The target is a SnoaL-like domain-containing protein from Alphaproteobacteria.

Target sequence: MASNRLKESRRVTFKLADYEFGSLRTPEELAIIRACEETFIAFCDFMDMGEVEKAMSLHVEDVVLYDAGRSEPMTGRALMLERMKKVRFSYPGRRTLHTPTNFRFHQVNGSEAECRVVISLYDLVKMPEGKGIGRYSTELLGYAAEEVRFVPENGFWRFHTRKVQFLAGMKQLPNGTMPGDLPWNE

Starting minibinder sequence: NEELIKAIDENPERYARLFYPEPGFAIPVTGNKELDKKIYDALDALPFPDEKEILDKVKEILRS

In silico complex, binder last:
């Protein structure tokens, strides 16, 4: 079994290893890439809709999630689901919006796929009374990056390992400044 | 840290969400890497805390 390089560091890798830009992909590689992209997008959609059971079903049972801002990974789909049921991002007057982009695959074969993705994360808050009832305002919480290892399971490409790192954001403190350590300088 | 405690008191729901996000989204709320990591690690040691437990732990750390 290939080494799981995502376990070697808590930080998402942005440095280019070898040039792969613009190389032709085989039809099999393209199909795998698209399946993985759809899995990630579906995860974002389900989380934004508050469908936490469906979001977690996109993961293998023994999935591991590494958070660069924490000391210990979260291990297991069941534990992650329990945690998500207690997270308050799906509050009645409030929603999240995950906008994934810049998918870059750097390992693709019939046994695994690894990619990096950048996510813009928004907090959607229902407007106060007198401010267009039923409307939502938006707040960009920031940008995060993820490195993901997907594996095939029962004909579906599912999350096997996830590594998440916050990149930058500007509105968490009253003073409005939150400089980030951009990974480009690693 | 007095400014952040005041901000938390003015909008506790927002800050509870920021300090207890979905798995993998540890936002650096204070901007101090060591302090943010200490806060998240302490919250992860709690068995699924509610909003009050989250914010009390955060304030305890900020005041120390």
């Amino acid at each position: 079994m290939a080494s799981n390089r995502l376990k070697e560091s808590r930080r998402v890798t942005f440095k280019l290893a070898d040039y792969e830009f613009g190389s032709l992909r085989t039809p099999e590689e393209l199909a795998i890439i698209r399946a993985c992209e759809e899995t990630f997008i579906a995860f974002c959609d389900f989380m934004d809709m508050g469908e936490v059971e469906k979001a977690m079903s996109l993961h293998v049972e023994d999935v591991v999630l590494y958070d660069a801002g924490r000391s210990e990974p979260m291990t297991g789909r069941a534990l992650m689901l329990e945690r998500m049921k207690k997270v308050r991002f799906s509050y009645p007057g409030r929603r999240t919006l995950h906008t994934p982009t810049n998918f870059r695959f750097h390992q693709v074969n019939g046994s695994e796929a690894e990619c990096r993705v950048v996510i813009s994360l928004y907090d959607l808050v229902k407007m106060p009374e007198g401010k267009g009832i039923g409307r939502y305002s938006t707040e960009l919480l920031g940008y995060a990056a993820e490195e993901v290892r997907f594996v095939p399971e029962n004909g579906f490409w599912r999350f096997h390992t996830r590594k998440v790192q916050f990149l930058a954001g500007m509105k968490q403190l009253p003073n409005g400044t939150m400089p980030g350590d951009l990974p480009w300088n690693e | 840290n007095e400014e952040l405690i005041k901000a938390i008191d003015e909008n506790p729901e927002r800050y509870a969400r920021l300090f207890y996000p979905e798995p993998g989204f540890a936002i650096p709320v204070t901007g101090n890497k060591e302090l943010d990591k200490k806060i998240y690690d302490a919250l992860d040691a709690l068995p699924f805390p509610d909003e009050k437990e989250i914010l009390d732990k955060v304030k305890e750390i900020l005041r120390s």

All structures and binding outcomes described here come from computation, and none has been measured.

Step 1 combines Y15R, P47D and D50L, and the variant is predicted to fall behind the starting design. In that parent, binder Tyr15 hydrogen bonds to the backbone of target Gln172, while binder Pro47 and Asp50 make little or no contact. The variant cannot be placed reliably on the target, so losing the tyrosine is only a possible cause. The parent is retained.

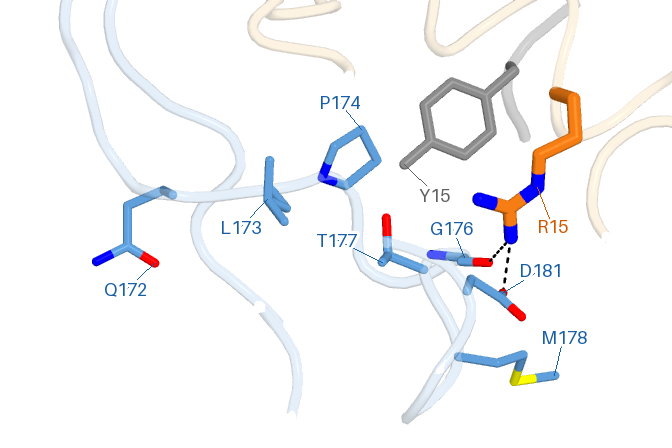
Y15R beside target Gln172, Leu173 and Pro174, with the old side chain gray, the new one orange and target residues blue. Here and below, any dashes link polar atoms that lie close in one sampled model; a bond that most other predictions lack is treated as absent in the text.

Step 2 introduces P21T, which raises the predicted affinity. Threonine keeps the backbone hydrogen bond from this loop position to target Arg83, and binder Arg17 gains one to target Arg94. The benefit may therefore come from a small backbone adjustment. This variant becomes the parent.

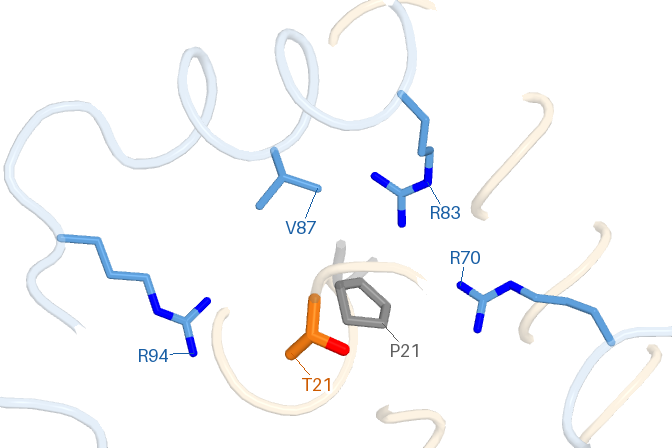
P21T with target Arg70, Arg83, Val87 and Arg94.

In step 3, the variant with T21P, I27M and D50N is predicted to bind more strongly. Binder Met27 keeps the isoleucine's contact with target Phe166 and also reaches target Leu173, as a longer, flexible hydrophobic side chain can. Binder Ala26 gains a backbone hydrogen bond with target Gly69. The restored Pro21 gives up the bond to Arg83, and Asn50 has no steady partner. No mutation can be credited alone, and all three are carried forward.

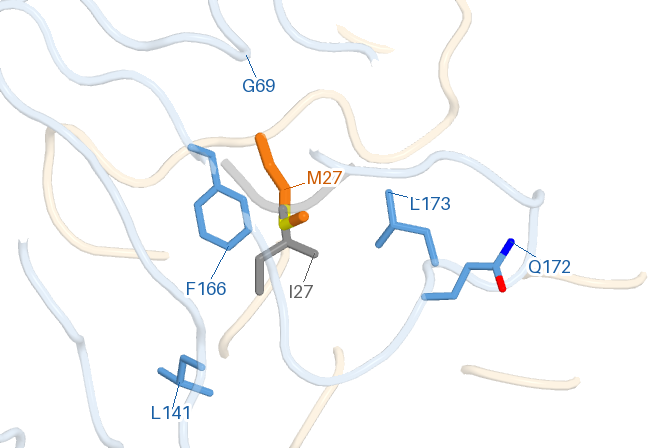
I27M with target Leu141, Phe166, Gln172 and Leu173.

For step 4, R14E, P28Q and D44Y, the computed outcome is a large loss. The parent has salt bridges from binder Arg14 to target Glu139 and from binder Asp44, in the third helix, to target Arg70 and Arg83. Binder Pro28 only grazes the target. The variant has no dependable bound structure, but removing an acid from between two arginines is a plausible contributor. The mutations are discarded.

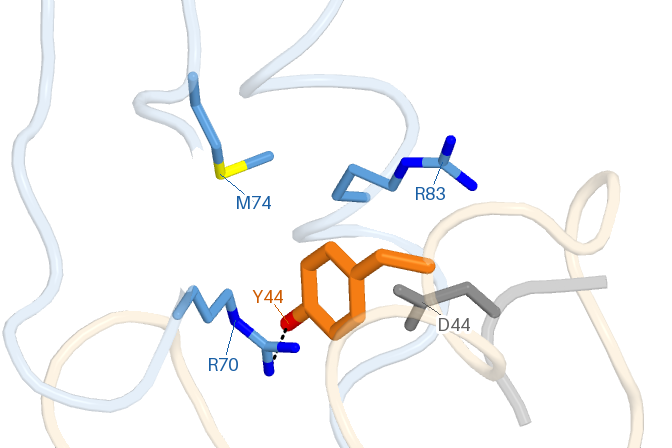
D44Y with target Arg70, Met74 and Arg83.

Step 5 pairs E22F with P49Q, and complex formation is predicted to suffer greatly. In the parent, binder Glu22 lies against target Met47 and Met84 and hydrogen bonds to target His98. The backbone of binder Pro49 bonds to target Ser90. Phenylalanine cannot supply the glutamate's bond, and glutamine loosens the backbone, but the variant's placement is too uncertain to separate these effects. The parent stands.

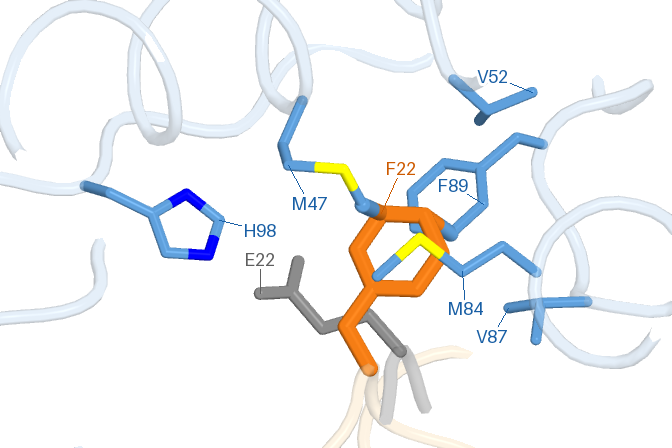
E22F with target Met47, Met84, Val87 and His98.

Step 6 tests R17H, P21M and E22D, which are expected to come out far behind the parent. Binder His17 makes a hydrogen bond to target Asp123 where arginine made a salt bridge. The shorter Asp22 still bonds to target His98 but no longer reaches the two methionines. Met21 finds target Thr96 and Leu141, and the binder shifts position. The new contacts apparently do not replace the old fit, and the set is dropped.

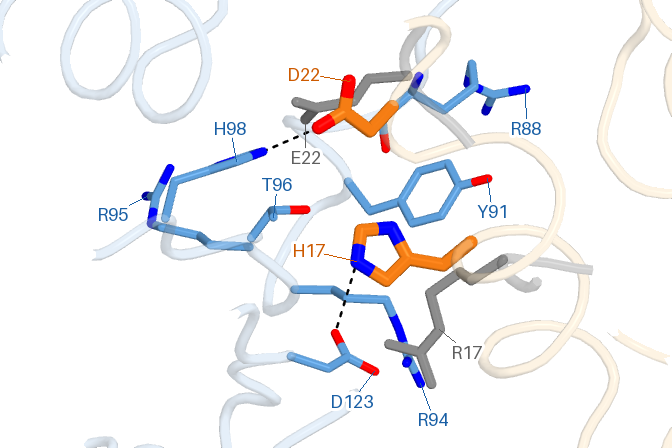
R17H and E22D with target Tyr91, Arg94, His98 and Asp123.

Step 7 makes the single mutation F48Y, which leaves the predicted affinity about the same. Both rings at this loop position rest against target Lys85, Lys86 and Phe89, and tyrosine adds a hydrogen bond to target Glu82. An exposed hydrogen bond competes with water, which may explain the lack of benefit. The parent keeps Phe48.

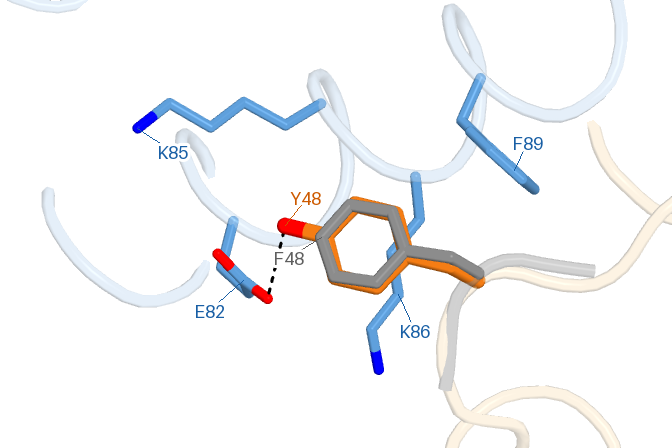
F48Y with target Glu82, Lys85, Lys86 and Phe89.

The T30S variant of step 8 is expected to bind more strongly. Binder Thr30 makes a backbone hydrogen bond to target Asn175, whereas Ser30 has no steady contact in this structure. Binder Pro28 newly touches target Ala68, but the contacts do not clearly explain the result. Ser30 is carried forward.

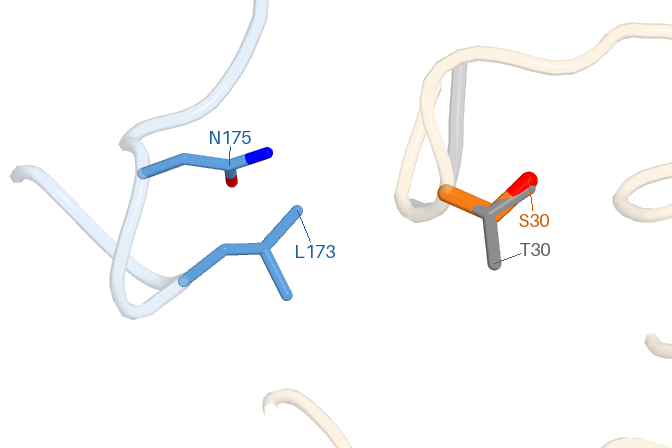
T30S with target Leu173 and Asn175.

In step 9, the modelled outcome of L4S and R14A is an improvement. Binder Ser4, in the first helix, loses most of the leucine's contact with target Pro174. Ala14, in the second, gives up the salt bridge to target Glu139 and sits against target Lys171. Binder Ile8 and Tyr15 gain contacts with target Leu173 and Lys171, respectively, so smaller side chains may let these helices settle differently. The Arg14 salt bridge appears dispensable here, and both mutations enter the parent.

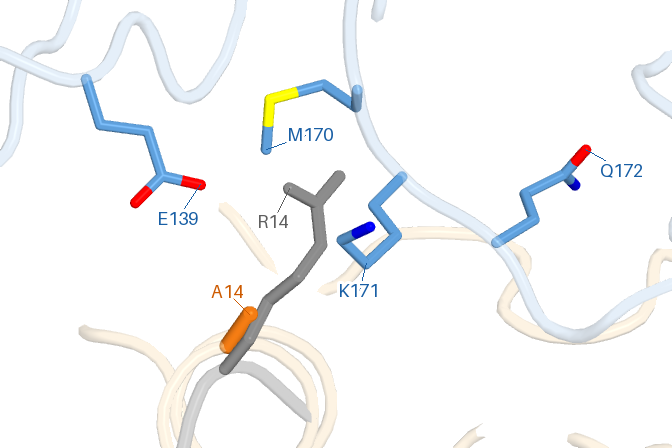
R14A with target Glu139, Met170, Lys171 and Gln172.

Step 10 combines L18I, P21E and E51R, and a large loss in complex formation is predicted. In the parent, binder Leu18 rests on target Lys171 and Gln172, while binder Pro21 and Glu51 touch the target only lightly. No trustworthy complex emerges for the variant, so the branching at position 18 cannot be separated from the two charge changes. None is kept.

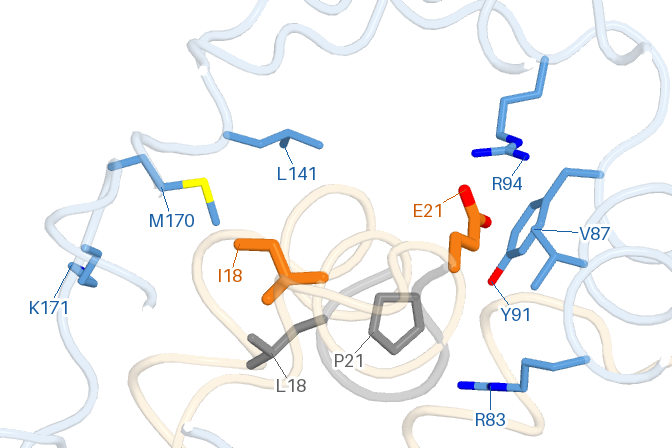
P21E and L18I with target Arg83, Val87, Leu141 and Lys171.

Step 11, with E3S, F19V and E22F, is predicted to finish far behind the parent. Binder Ser3 loses the hydrogen bond to target Asn175, and Val19 does not reach target Leu173 as phenylalanine did. Phe22 lies among target Thr96, His98, Leu121 and Leu141, without the glutamate's hydrogen bond or methionine contacts. Its added hydrophobic contact appears not to offset these losses, and the parent is unchanged.

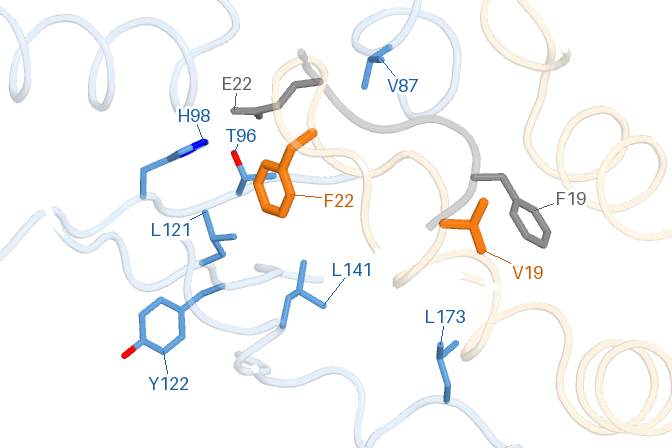
E22F and F19V with target His98, Leu121, Leu141 and Leu173.

Step 12 makes E22K alone, and the predicted affinity falls sharply. The variant has no reliable binding position. With the phenylalanine and aspartate variants, this suggests that the site needs both an acidic group for target His98 and enough length to reach target Met47 and Met84. Only this step isolates the position, however. Glu22 stays.

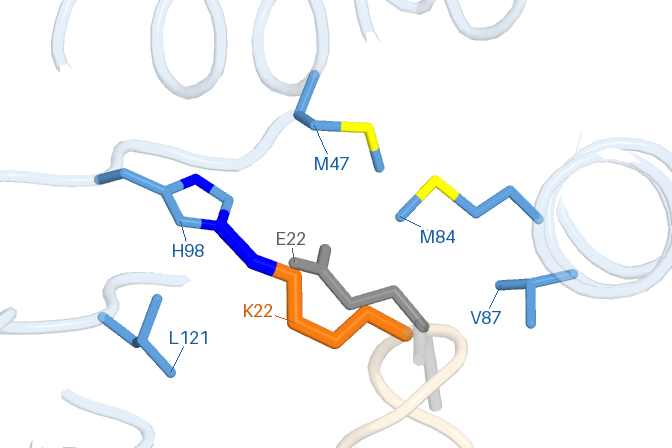
E22K with target Met47, Met84, Val87 and His98.

The F25I variant of step 13 is predicted to bind less strongly. Binder Ile25 keeps the backbone hydrogen bond to target Asp67 and the contact with target Leu121, but touches target Phe166 in place of Ala144. The longer, flat phenylalanine likely fills this hydrophobic site on the target's strands better, and it is retained.

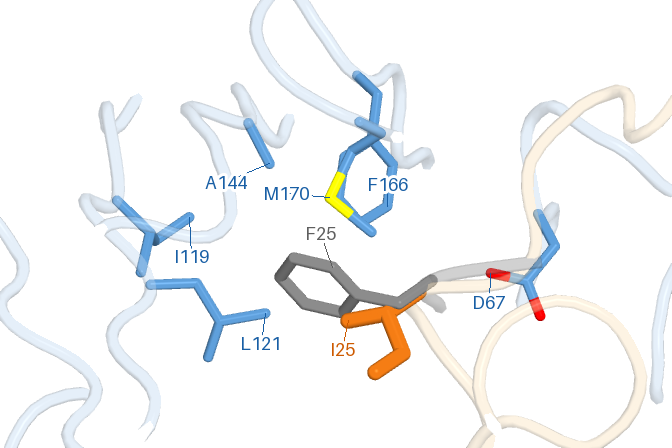
F25I with target Asp67, Leu121, Ala144 and Phe166.

For A16P and Y20F in step 14, the computed result is a large loss. Binder Pro16 keeps the alanine's contacts with target Tyr91. Phe20 still lies along the target helix from Arg83 to Ser90, but its backbone bond to Tyr91 disappears, as does the bond from binder Tyr15 to target Gln172. Proline may strain the binder's second helix, although the effect of removing the hydroxyl is not tested separately. Both are rejected.

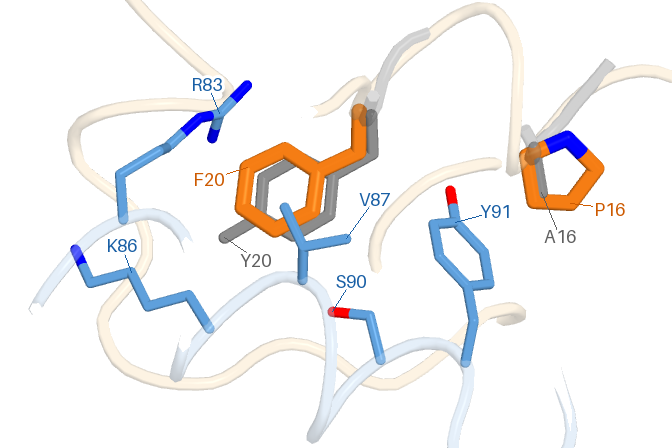
Y20F and A16P with target Arg83, Lys86, Val87, Ser90 and Tyr91.

Step 15 combines V29I, Y40E and F48Y, and complex formation is predicted to gain. Binder Ile29 keeps the backbone hydrogen bond with target Leu173 and adds nonpolar contact with it. Glu40 gives up the tyrosine's contact with target Gly69, stays against target Arg70, whose charge suits an acid, and hydrogen bonds to target Ser71. Tyr48 again bonds to target Glu82. Since F48Y alone was neutral in an earlier parent, the gain may lie with the other two. All three are adopted.

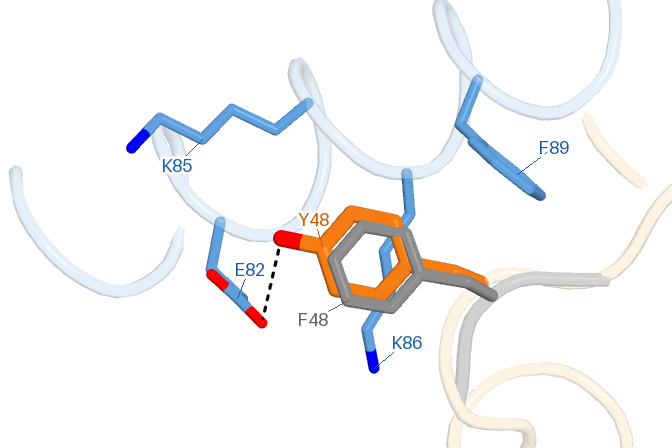
F48Y with target Glu82, Lys85, Lys86 and Phe89.

Step 16 tests E3D, L18G and F19I, which are expected to trail the parent. Binder Asp3 touches target Pro174 as glutamate did. Gly18 loses the leucine's contact with target Gln172, and Ile19 only brushes target Leu173. Thinner coverage of this target loop and glycine's low helix propensity could both contribute. The parent is retained.

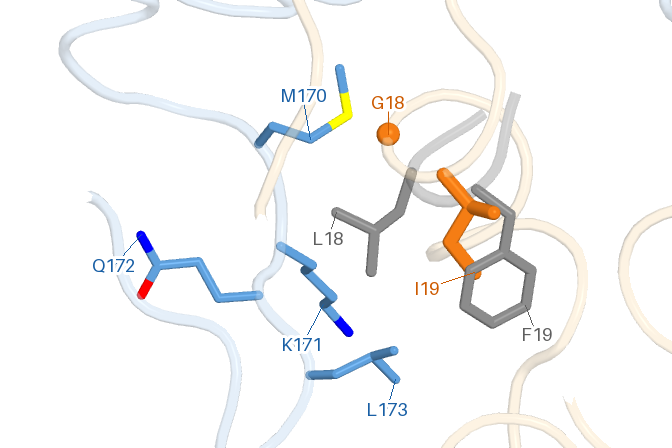
L18G and F19I with target Met170, Lys171, Gln172 and Leu173.

Step 17 introduces P49E, which greatly lowers the predicted affinity. The backbone of binder Pro49 bonds to target Ser90 in the parent, and the variant cannot be placed with confidence. The glutamine variant of step 5 also did poorly, consistent with proline holding this loop in a suitable shape. Pro49 stays.

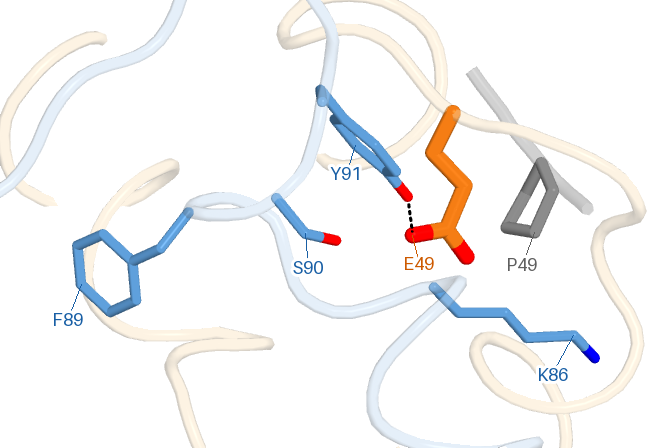
P49E with target Lys86, Phe89, Ser90 and Tyr91.

The best design overall is that of step 15, which carries L4S, R14A, I27M, V29I, T30S, Y40E, F48Y and D50N. It is predicted to bind far better than the starting design, with a confidently modelled interface.

Final sequence: NEESIKAIDENPEAYARLFYPEPGFAMPISGNKELDKKIEDALDALPYPNEKEILDKVKEILRS

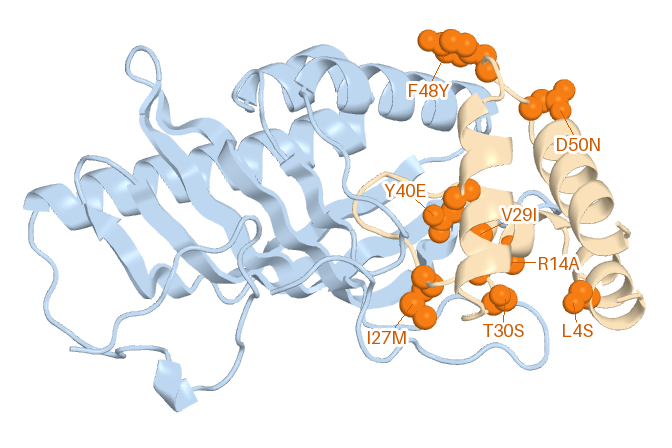
The whole final complex, with the target pale blue, the binder pale orange and side chains that differ from the start as orange spheres.

The predictions favor an interface centered on binder loop residues 20 to 30, with backbone hydrogen bonds to target Asp67, Arg83, Tyr91 and Leu173. They favor glutamate at binder position 22 for target His98, phenylalanine at 25 for the hydrophobic site around target Leu121, and proline at 49 beside target Ser90. Position 48 accepts phenylalanine or tyrosine, and serine is preferred to threonine at 30.

With less certainty, because these positions changed in groups, they favor hydrophobic binder residues at 18, 19, 27 and 29 against target Phe166, Gln172 and Leu173, and tyrosines at 15 and 20. The same caution applies to binder Arg17 facing target Asp123, and to acids at 40 and 44 near target Arg70 and Arg83. Binder positions 4 and 14 can be small. The changes to avoid are replacing Glu22 or Pro49, trading Phe25 for isoleucine and, more tentatively, putting proline or glycine into the second helix.